# Minibinder variants against a Cyanophyceae immunity protein 40 domain-containing protein

Target sequence: MIAVLEQLIDKYHHLGIVKAGELLLRPADAISLADELEQMGMLILGVDLWYYIGQEIAEDPGSLDISQGTDVKNNAAIARDFIANKFPSRIAFVSLVWE

Starting binder, the first template: MITFKEVVRRQLNFYKGGLKFIKKYIDLYRESPEKVTKREMELLKEVAEDIQSLSDFYEARVSEKSPDYKEILEIKAEAKKLKKQIEEILKEMS

Computed backbone of the complex, before any changes:
């Protein structure tokens, strides 16, 4: 688990940035990561949103919380749809929460 | 498994962080108005509006007896207050 997760994070690390211990990805890259987490059987619990203000990156108050869901495929589909279609245009990065 | 109560706590922390960030920019404008653009204030107004809407969602779903309920109301009131201050600032910038 740890080695496979570390390899996955390394794959995406150069595609995004790390802030406050979170891997921040552009939406398309986050959708790809959601696909890979689903393939690994990981349950996506939510999507956090991040935006620029000036030169800073700040946490957005909006988020997707699907932690009550228990179906790996369904949660991944909801997360991908949210990232593709359902947040404000100010959002620059997203981060995924999973277990 | 994350419980609904834990979800609410996490969301309220996000909203409080957003309010603190908005206050930071309002204070910066009042001290050094040339350091804050109109576009940044417009964006922070949107964030304040979203905090209000998201707080309405949780207000409707959290028990009135929960300490979280009182905190939700305080967050909503603060977001409304900060939005009004931003609106005043935007008039000054026009």
């Amino acid at each position: 688990m740890i080695a496979v997760l570390e390899q996955l994070i390394d794959k995406y690390h150069h595609l995004g940035i790390v802030k406050a211990g979170e891997l921040l990805l552009r939406p398309a890259d986050a959708i790809s990561l959601a696909d890979e987490l689903e393939q690994m059987g990981m349950l996506i619990l939510g999507v956090d949103l991040w935006y620029y203000i000036g030169q800073e990156i700040a946490e957005d108050p909006g988020s997707l919380d699907i932690s009550q869901g228990t179906d790996v495929k369904n949660n991944a589909a909801i997360a991908r749809d949210f990232i593709a279609n359902k947040f404000p245009s100010r959002i620059a990065f997203v981060s995924l929460v999973w277990e | 498994m994350i419980t609904f109560k834990e979800v609410v706590r996490r969301q309220l922390n996000f909203y409080k962080g957003g309010l603190k960030f908005i206050k930071k920019y309002i204070d910066l404008y009042r001290e050094s108005p040339e350091k804050v653009t109109k576009r940044e204030m417009e964006l922070l107004k949107e964030v304040a509006e979203d905090i209000q809407s998201l707080s309405d969602f949780y207000e409707a779903r959290v028990s009135e007896k929960s300490p979280d309920y009182k905190e939700i109301l305080e967050i909503k009131a603060e977001a409304k207050k900060l939005k009004k201050q931003i609106e005043e600032i935007l008039k000054e910038m026009s």

All structures and binding effects here are computed predictions, not measurements.

## Val2 and Tyr44

The binder's Ile2 grazes target Leu45 and Ser67, while Leu44, in helix 2, rests against target Ile53. Is binding gained or reduced with valine in place of Ile2 and tyrosine in place of Leu44?

Predicted binding is sharply reduced, and no convincing complex emerges. Tyrosine may be too bulky, though either replacement could be responsible.

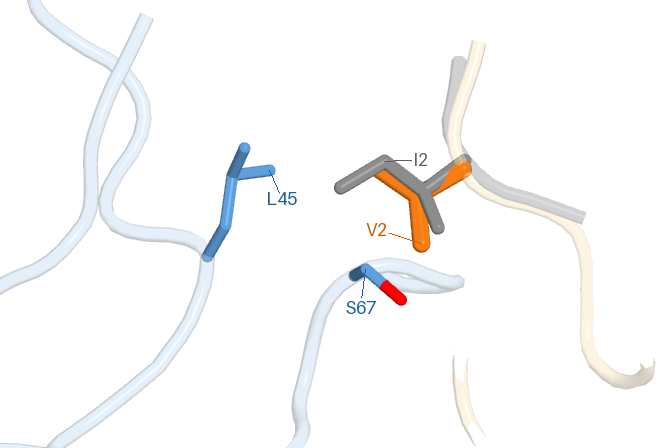
Valine (orange) in place of Ile2 (gray), overlaid on the template's pose near target Leu45 and Ser67 (blue). These views use one predicted model apiece and draw its polar contacts as dashes; the description keeps to bonds found in a majority of the models.

## Gln25

Tyr25, in binder helix 1, leans on target Ile53 and hydrogen-bonds to target Glu56. Does glutamine in its place reduce affinity?

Yes, predicted affinity plunges, leaving no reliable binding arrangement. Glutamine can hydrogen-bond, but probably cannot cover Ile53 as a ring does.

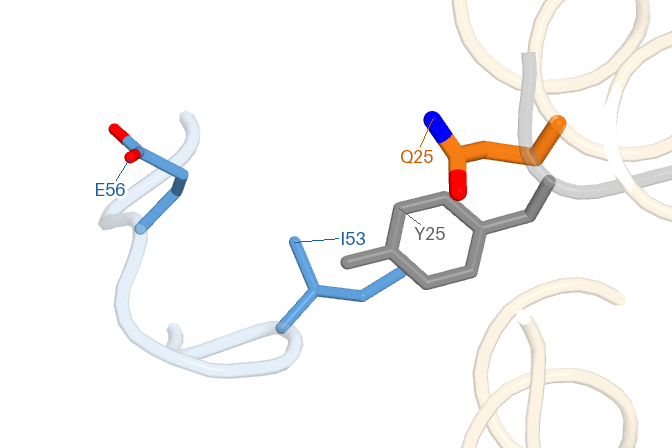
Glutamine in place of Tyr25, beside target Ile53 and Glu56.

## Arg24 and Gln25

Next to Tyr25, the binder's Lys24 forms a salt bridge with target Glu56. With arginine in place of Lys24 and glutamine in place of Tyr25, would binding suffer?

Yes, predicted binding suffers badly, and the binder's placement is uncertain. Glutamine alone has that effect, so arginine evidently offers no rescue.

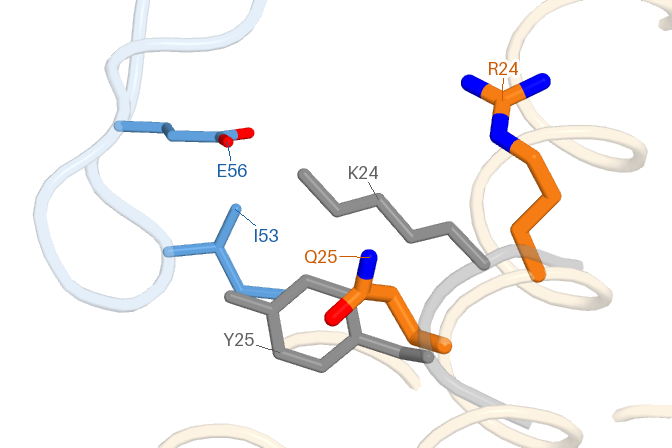
Arginine and glutamine in place of Lys24 and Tyr25, near target Ile53 and Glu56.

## Phe47

Val47, in binder helix 2, nestles among target Tyr51, Pro61 and Arg90. Is binding gained or reduced with phenylalanine in its place?

Greatly reduced, according to the prediction, which yields no credible complex. The space is probably too tight for a ring.

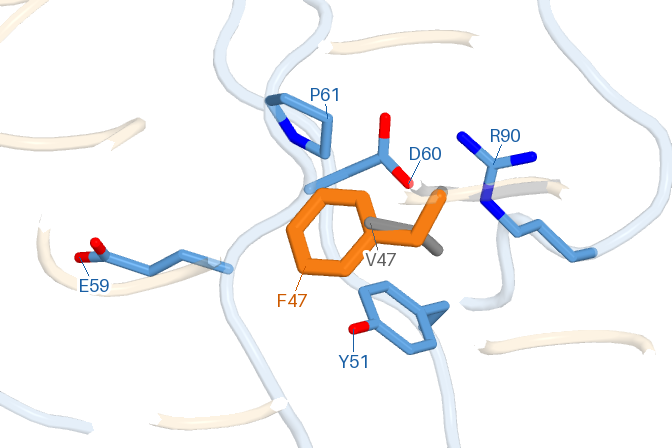
Phenylalanine in place of Val47, overlaid on the template's pose among target Tyr51, Pro61 and Arg90.

## His24 and Leu47

This mutant alters both the salt bridge to target Glu56 and the packing beside target Pro61. Does histidine in place of Lys24, with leucine in place of Val47, reduce affinity?

Yes, modelled affinity falls steeply, with no dependable placement. Mostly neutral histidine may forfeit the salt bridge, and leucine may crowd its neighbours.

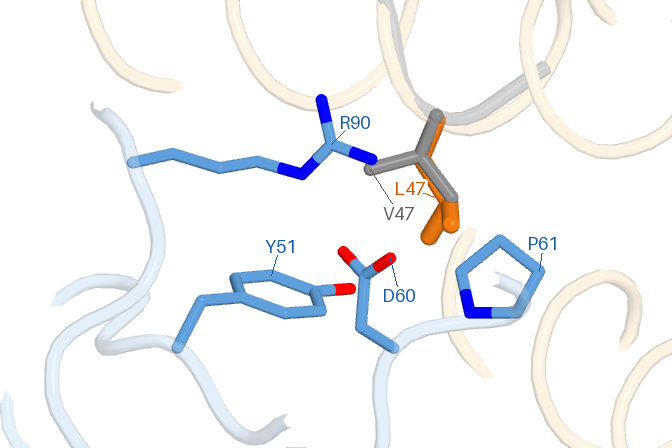
Leucine in place of Val47, overlaid on the template's pose among target Tyr51, Pro61 and Arg90.

## Ser1 and Asn14

The binder's Met1 brushes target Glu99, and Phe14, in helix 1, lies against target Asp48 and Glu59. With serine in place of Met1 and asparagine in place of Phe14, would binding suffer?

No, predicted binding improves greatly, and this mutant becomes the template. Ser1 meets target Gln68, while Asn14 touches target Glu59 and hydrogen-bonds to the backbone of target Asp60. The binder's Ile2 also gains a backbone hydrogen bond with target Ser67. Small polar residues plausibly suit these polar surfaces, but neither replacement can be credited alone.

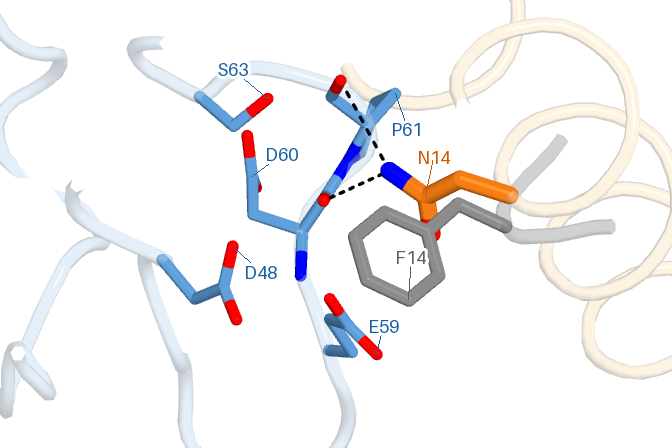
Asparagine in place of Phe14, near target Asp48, Glu59 and Asp60.

## Ala14 and Phe25

The template's Asn14 and Tyr25 hydrogen-bond to target Asp60 and Glu56, respectively. Is binding gained or reduced with alanine in place of Asn14 and phenylalanine in place of Tyr25?

Predicted binding is reduced. Phe25 still covers target Ile53, but Ala14 makes no lasting contact. Both hydrogen bonds vanish, as does the backbone bond to target Ser67, and together these losses may explain the decline.

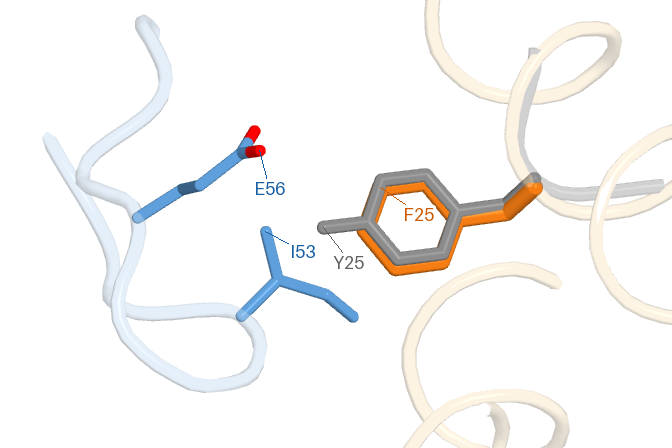
Phenylalanine in place of Tyr25, beside target Ile53 and Glu56.

## His24 and Trp43

The binder's Lys24 pairs with target Glu56, and Leu43, in helix 2, presses against target Tyr51 and Arg90. Does histidine in place of Lys24, with tryptophan in place of Leu43, reduce affinity?

Yes, computed affinity drops sharply, without a trustworthy complex. Lost charge, added bulk or both could be responsible.

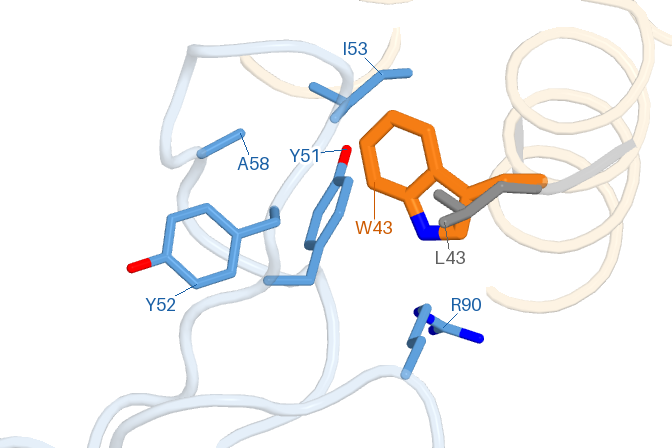
Tryptophan in place of Leu43, overlaid on the template's pose near target Tyr51 and Arg90.

## His1 and His25

The binder's Ser1 touches target Gln68, while Tyr25 engages target Ile53 and Glu56. With histidine in place of each, would binding suffer?

Yes, binding is predicted to weaken. His1 finds no steady partner, and the backbone bond to target Ser67 disappears. His25 still touches Ile53 but makes no hydrogen bond to Glu56, perhaps because it is shorter than tyrosine.

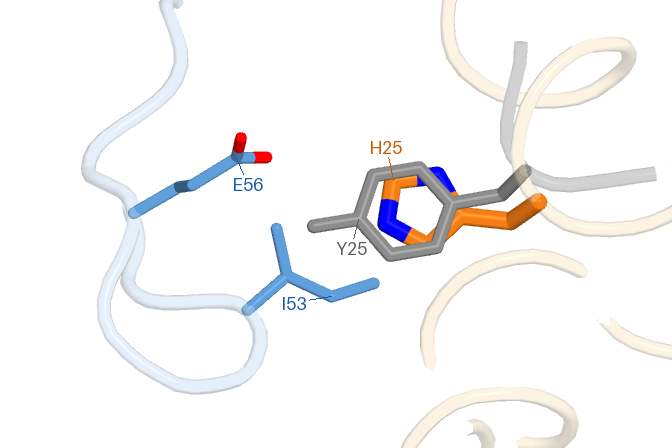
Histidine in place of Tyr25, beside target Ile53 and Glu56.

## Tyr10 and Ile44

Arg10, in binder helix 1, forms a salt bridge with target Asp65 and hydrogen-bonds to target Ser67. The binder's Leu44 rests on target Ile53. Is binding gained or reduced with tyrosine in place of Arg10 and isoleucine in place of Leu44?

Modelled binding is heavily reduced. Tyr10 holds no stable contact, Ile44 only skims Ile53, and the backbone bond to Ser67 goes. Both the missing charge and looser packing probably contribute.

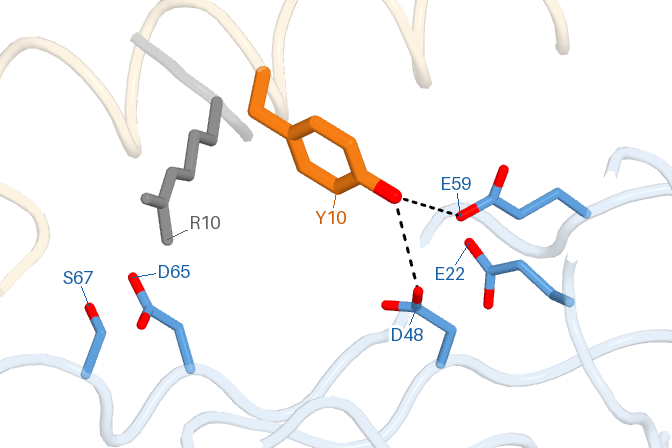
Tyrosine in place of Arg10, near target Asp65 and Ser67.

## Tyr21 and Asp40

Phe21, in binder helix 1, contacts target Ile53, Glu56 and Ala58. Glu40, in helix 2, touches Ile53 and hydrogen-bonds to the backbone of target Gly54. Does tyrosine in place of Phe21, with aspartate in place of Glu40, reduce affinity?

No, predicted affinity seems steady, and the template stays. Both residues keep their packing, which may matter more than the hydrogen bonds lost to the target backbone at Gly54 and Ser67.

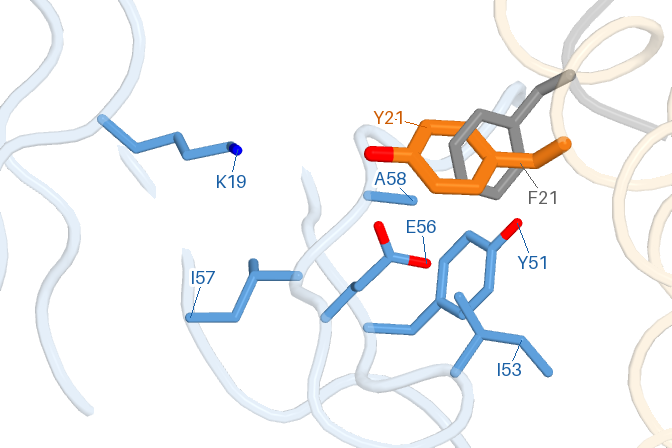
Tyrosine in place of Phe21, near target Ile53, Glu56 and Ala58.

## His3

Thr3, in the binder's opening loop, just reaches target Gln68. With histidine in its place, would binding suffer?

No, it is expected to hold about steady, so the template is kept. His3 touches and hydrogen-bonds to target Ser67 while the binder's Ile2 loses its hold there, apparently an even trade.

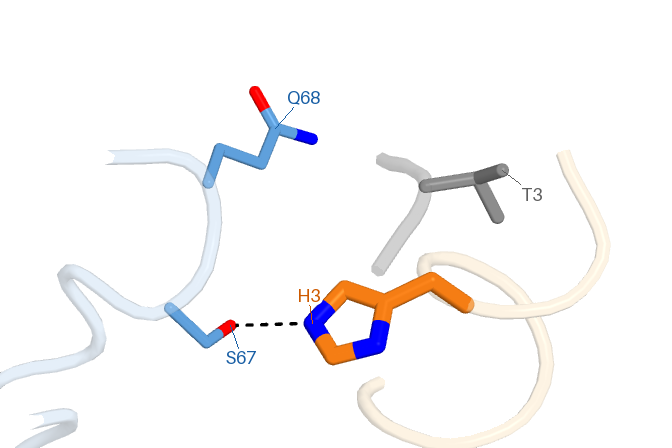
Histidine in place of Thr3, near target Ser67 and Gln68.

## Ser3

Is binding gained or reduced with serine in place of Thr3, at that same glancing contact with target Gln68?

Neither; predicted binding is essentially unchanged, and the template keeps threonine. Serine grazes Gln68 too, suggesting that threonine's methyl group adds little.

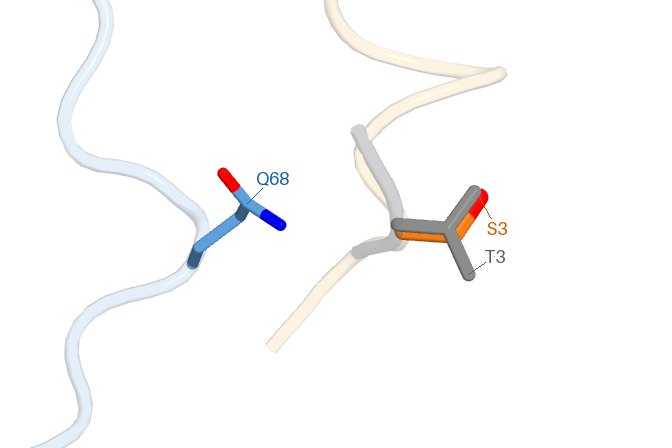
Serine in place of Thr3, near target Gln68.

## Ala44

The binder's Leu44 sits against target Ile53. Does alanine in its place reduce affinity?

Yes, predicted affinity falls dramatically, and no well-defined complex remains. Alanine is probably too short to fill this hydrophobic contact.

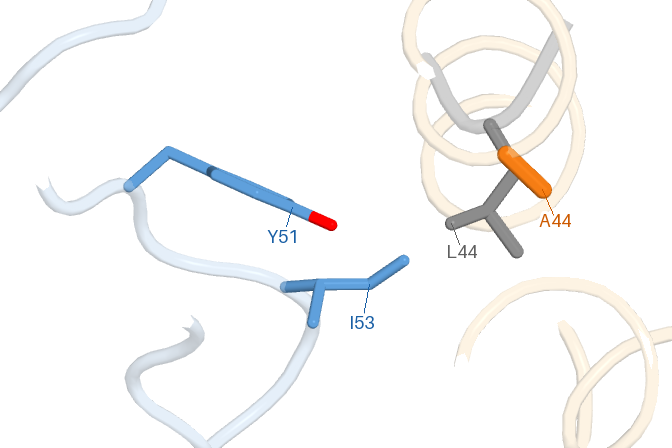
Alanine in place of Leu44, overlaid on the template's pose near target Tyr51 and Ile53.

## Ala2

The template's Ile2 lies against target Ser67, their backbones hydrogen-bonded. With alanine in place of Ile2, would binding suffer?

No, modelled binding improves, making this mutant the template. Ala2 keeps both interactions. Elsewhere, binder Phe21 leaves target Glu56, and binder Asp50 no longer sits close to the like-charged target Asp60. A smaller side chain may let the loop settle, though the local contacts do not explain the gain.

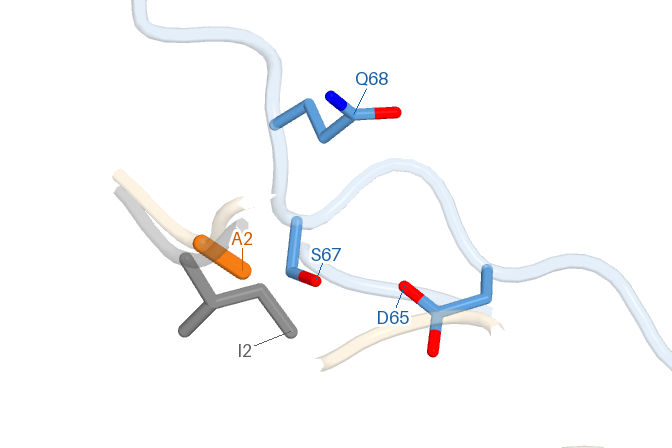
Alanine in place of Ile2, near target Asp65, Ser67 and Gln68.

## Leu2

The binder's Ala2 now holds target Ser67. Is binding gained or reduced with leucine in its place?

Predicted binding is reduced. Leu2 loses the backbone bond and scarcely reaches Ser67. Binder Ser1 and Val7 release target Gln68, and Arg10 loses its salt bridge to target Asp65. The extra bulk probably displaces the loop, outweighing contacts gained with target Ile53, Glu56 and Glu59.

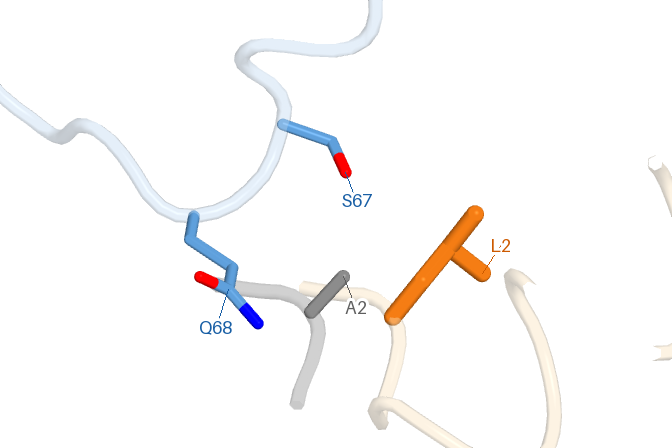
Leucine in place of Ala2, near target Ser67 and Gln68.

## What the predictions favor

The best design carries serine in place of Met1, alanine in place of Ile2 and asparagine in place of Phe14. It is predicted to bind far better than the start.

Its sequence: SATFKEVVRRQLNNYKGGLKFIKKYIDLYRESPEKVTKREMELLKEVAEDIQSLSDFYEARVSEKSPDYKEILEIKAEAKKLKKQIEEILKEMS

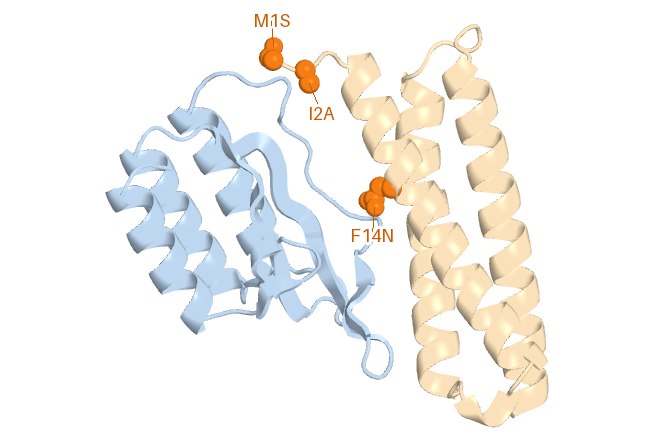
The final complex, with the target pale blue, the binder pale orange and side chains that differ from the start as orange spheres.

The predictions favor a closely fitted hydrophobic centre. Binder Phe21, Tyr25 and Leu44 surround target Ile53, Leu43 and Val47 meet target Tyr51 and Arg90, and Tyr15, Val47, Ile51 and Leu54 cover target Pro61. Of the residues tried, tyrosine fares best at binder position 25, leucine at 44 and valine at 47, while 21 appears to accept phenylalanine or tyrosine.

Complementary charges surround this centre: binder Arg10 pairs with target Asp65, Lys24 with target Glu56, and Glu46 and Asp50 with target Arg90. The binder's opening loop prefers small alanine at position 2, while position 3 is tolerant. Polar Ser1 and Asn14 are favored as a pair, although Asn14 has no steady contact in the final model.

The replacements to avoid, on these predictions, are those that enlarge the binder's Ala2 or Val47, shrink Leu44 or remove Tyr25's ring. Dropping the positive charge at 10 or 24, or adding bulk at 43, also looks risky, though those changes appear only alongside others.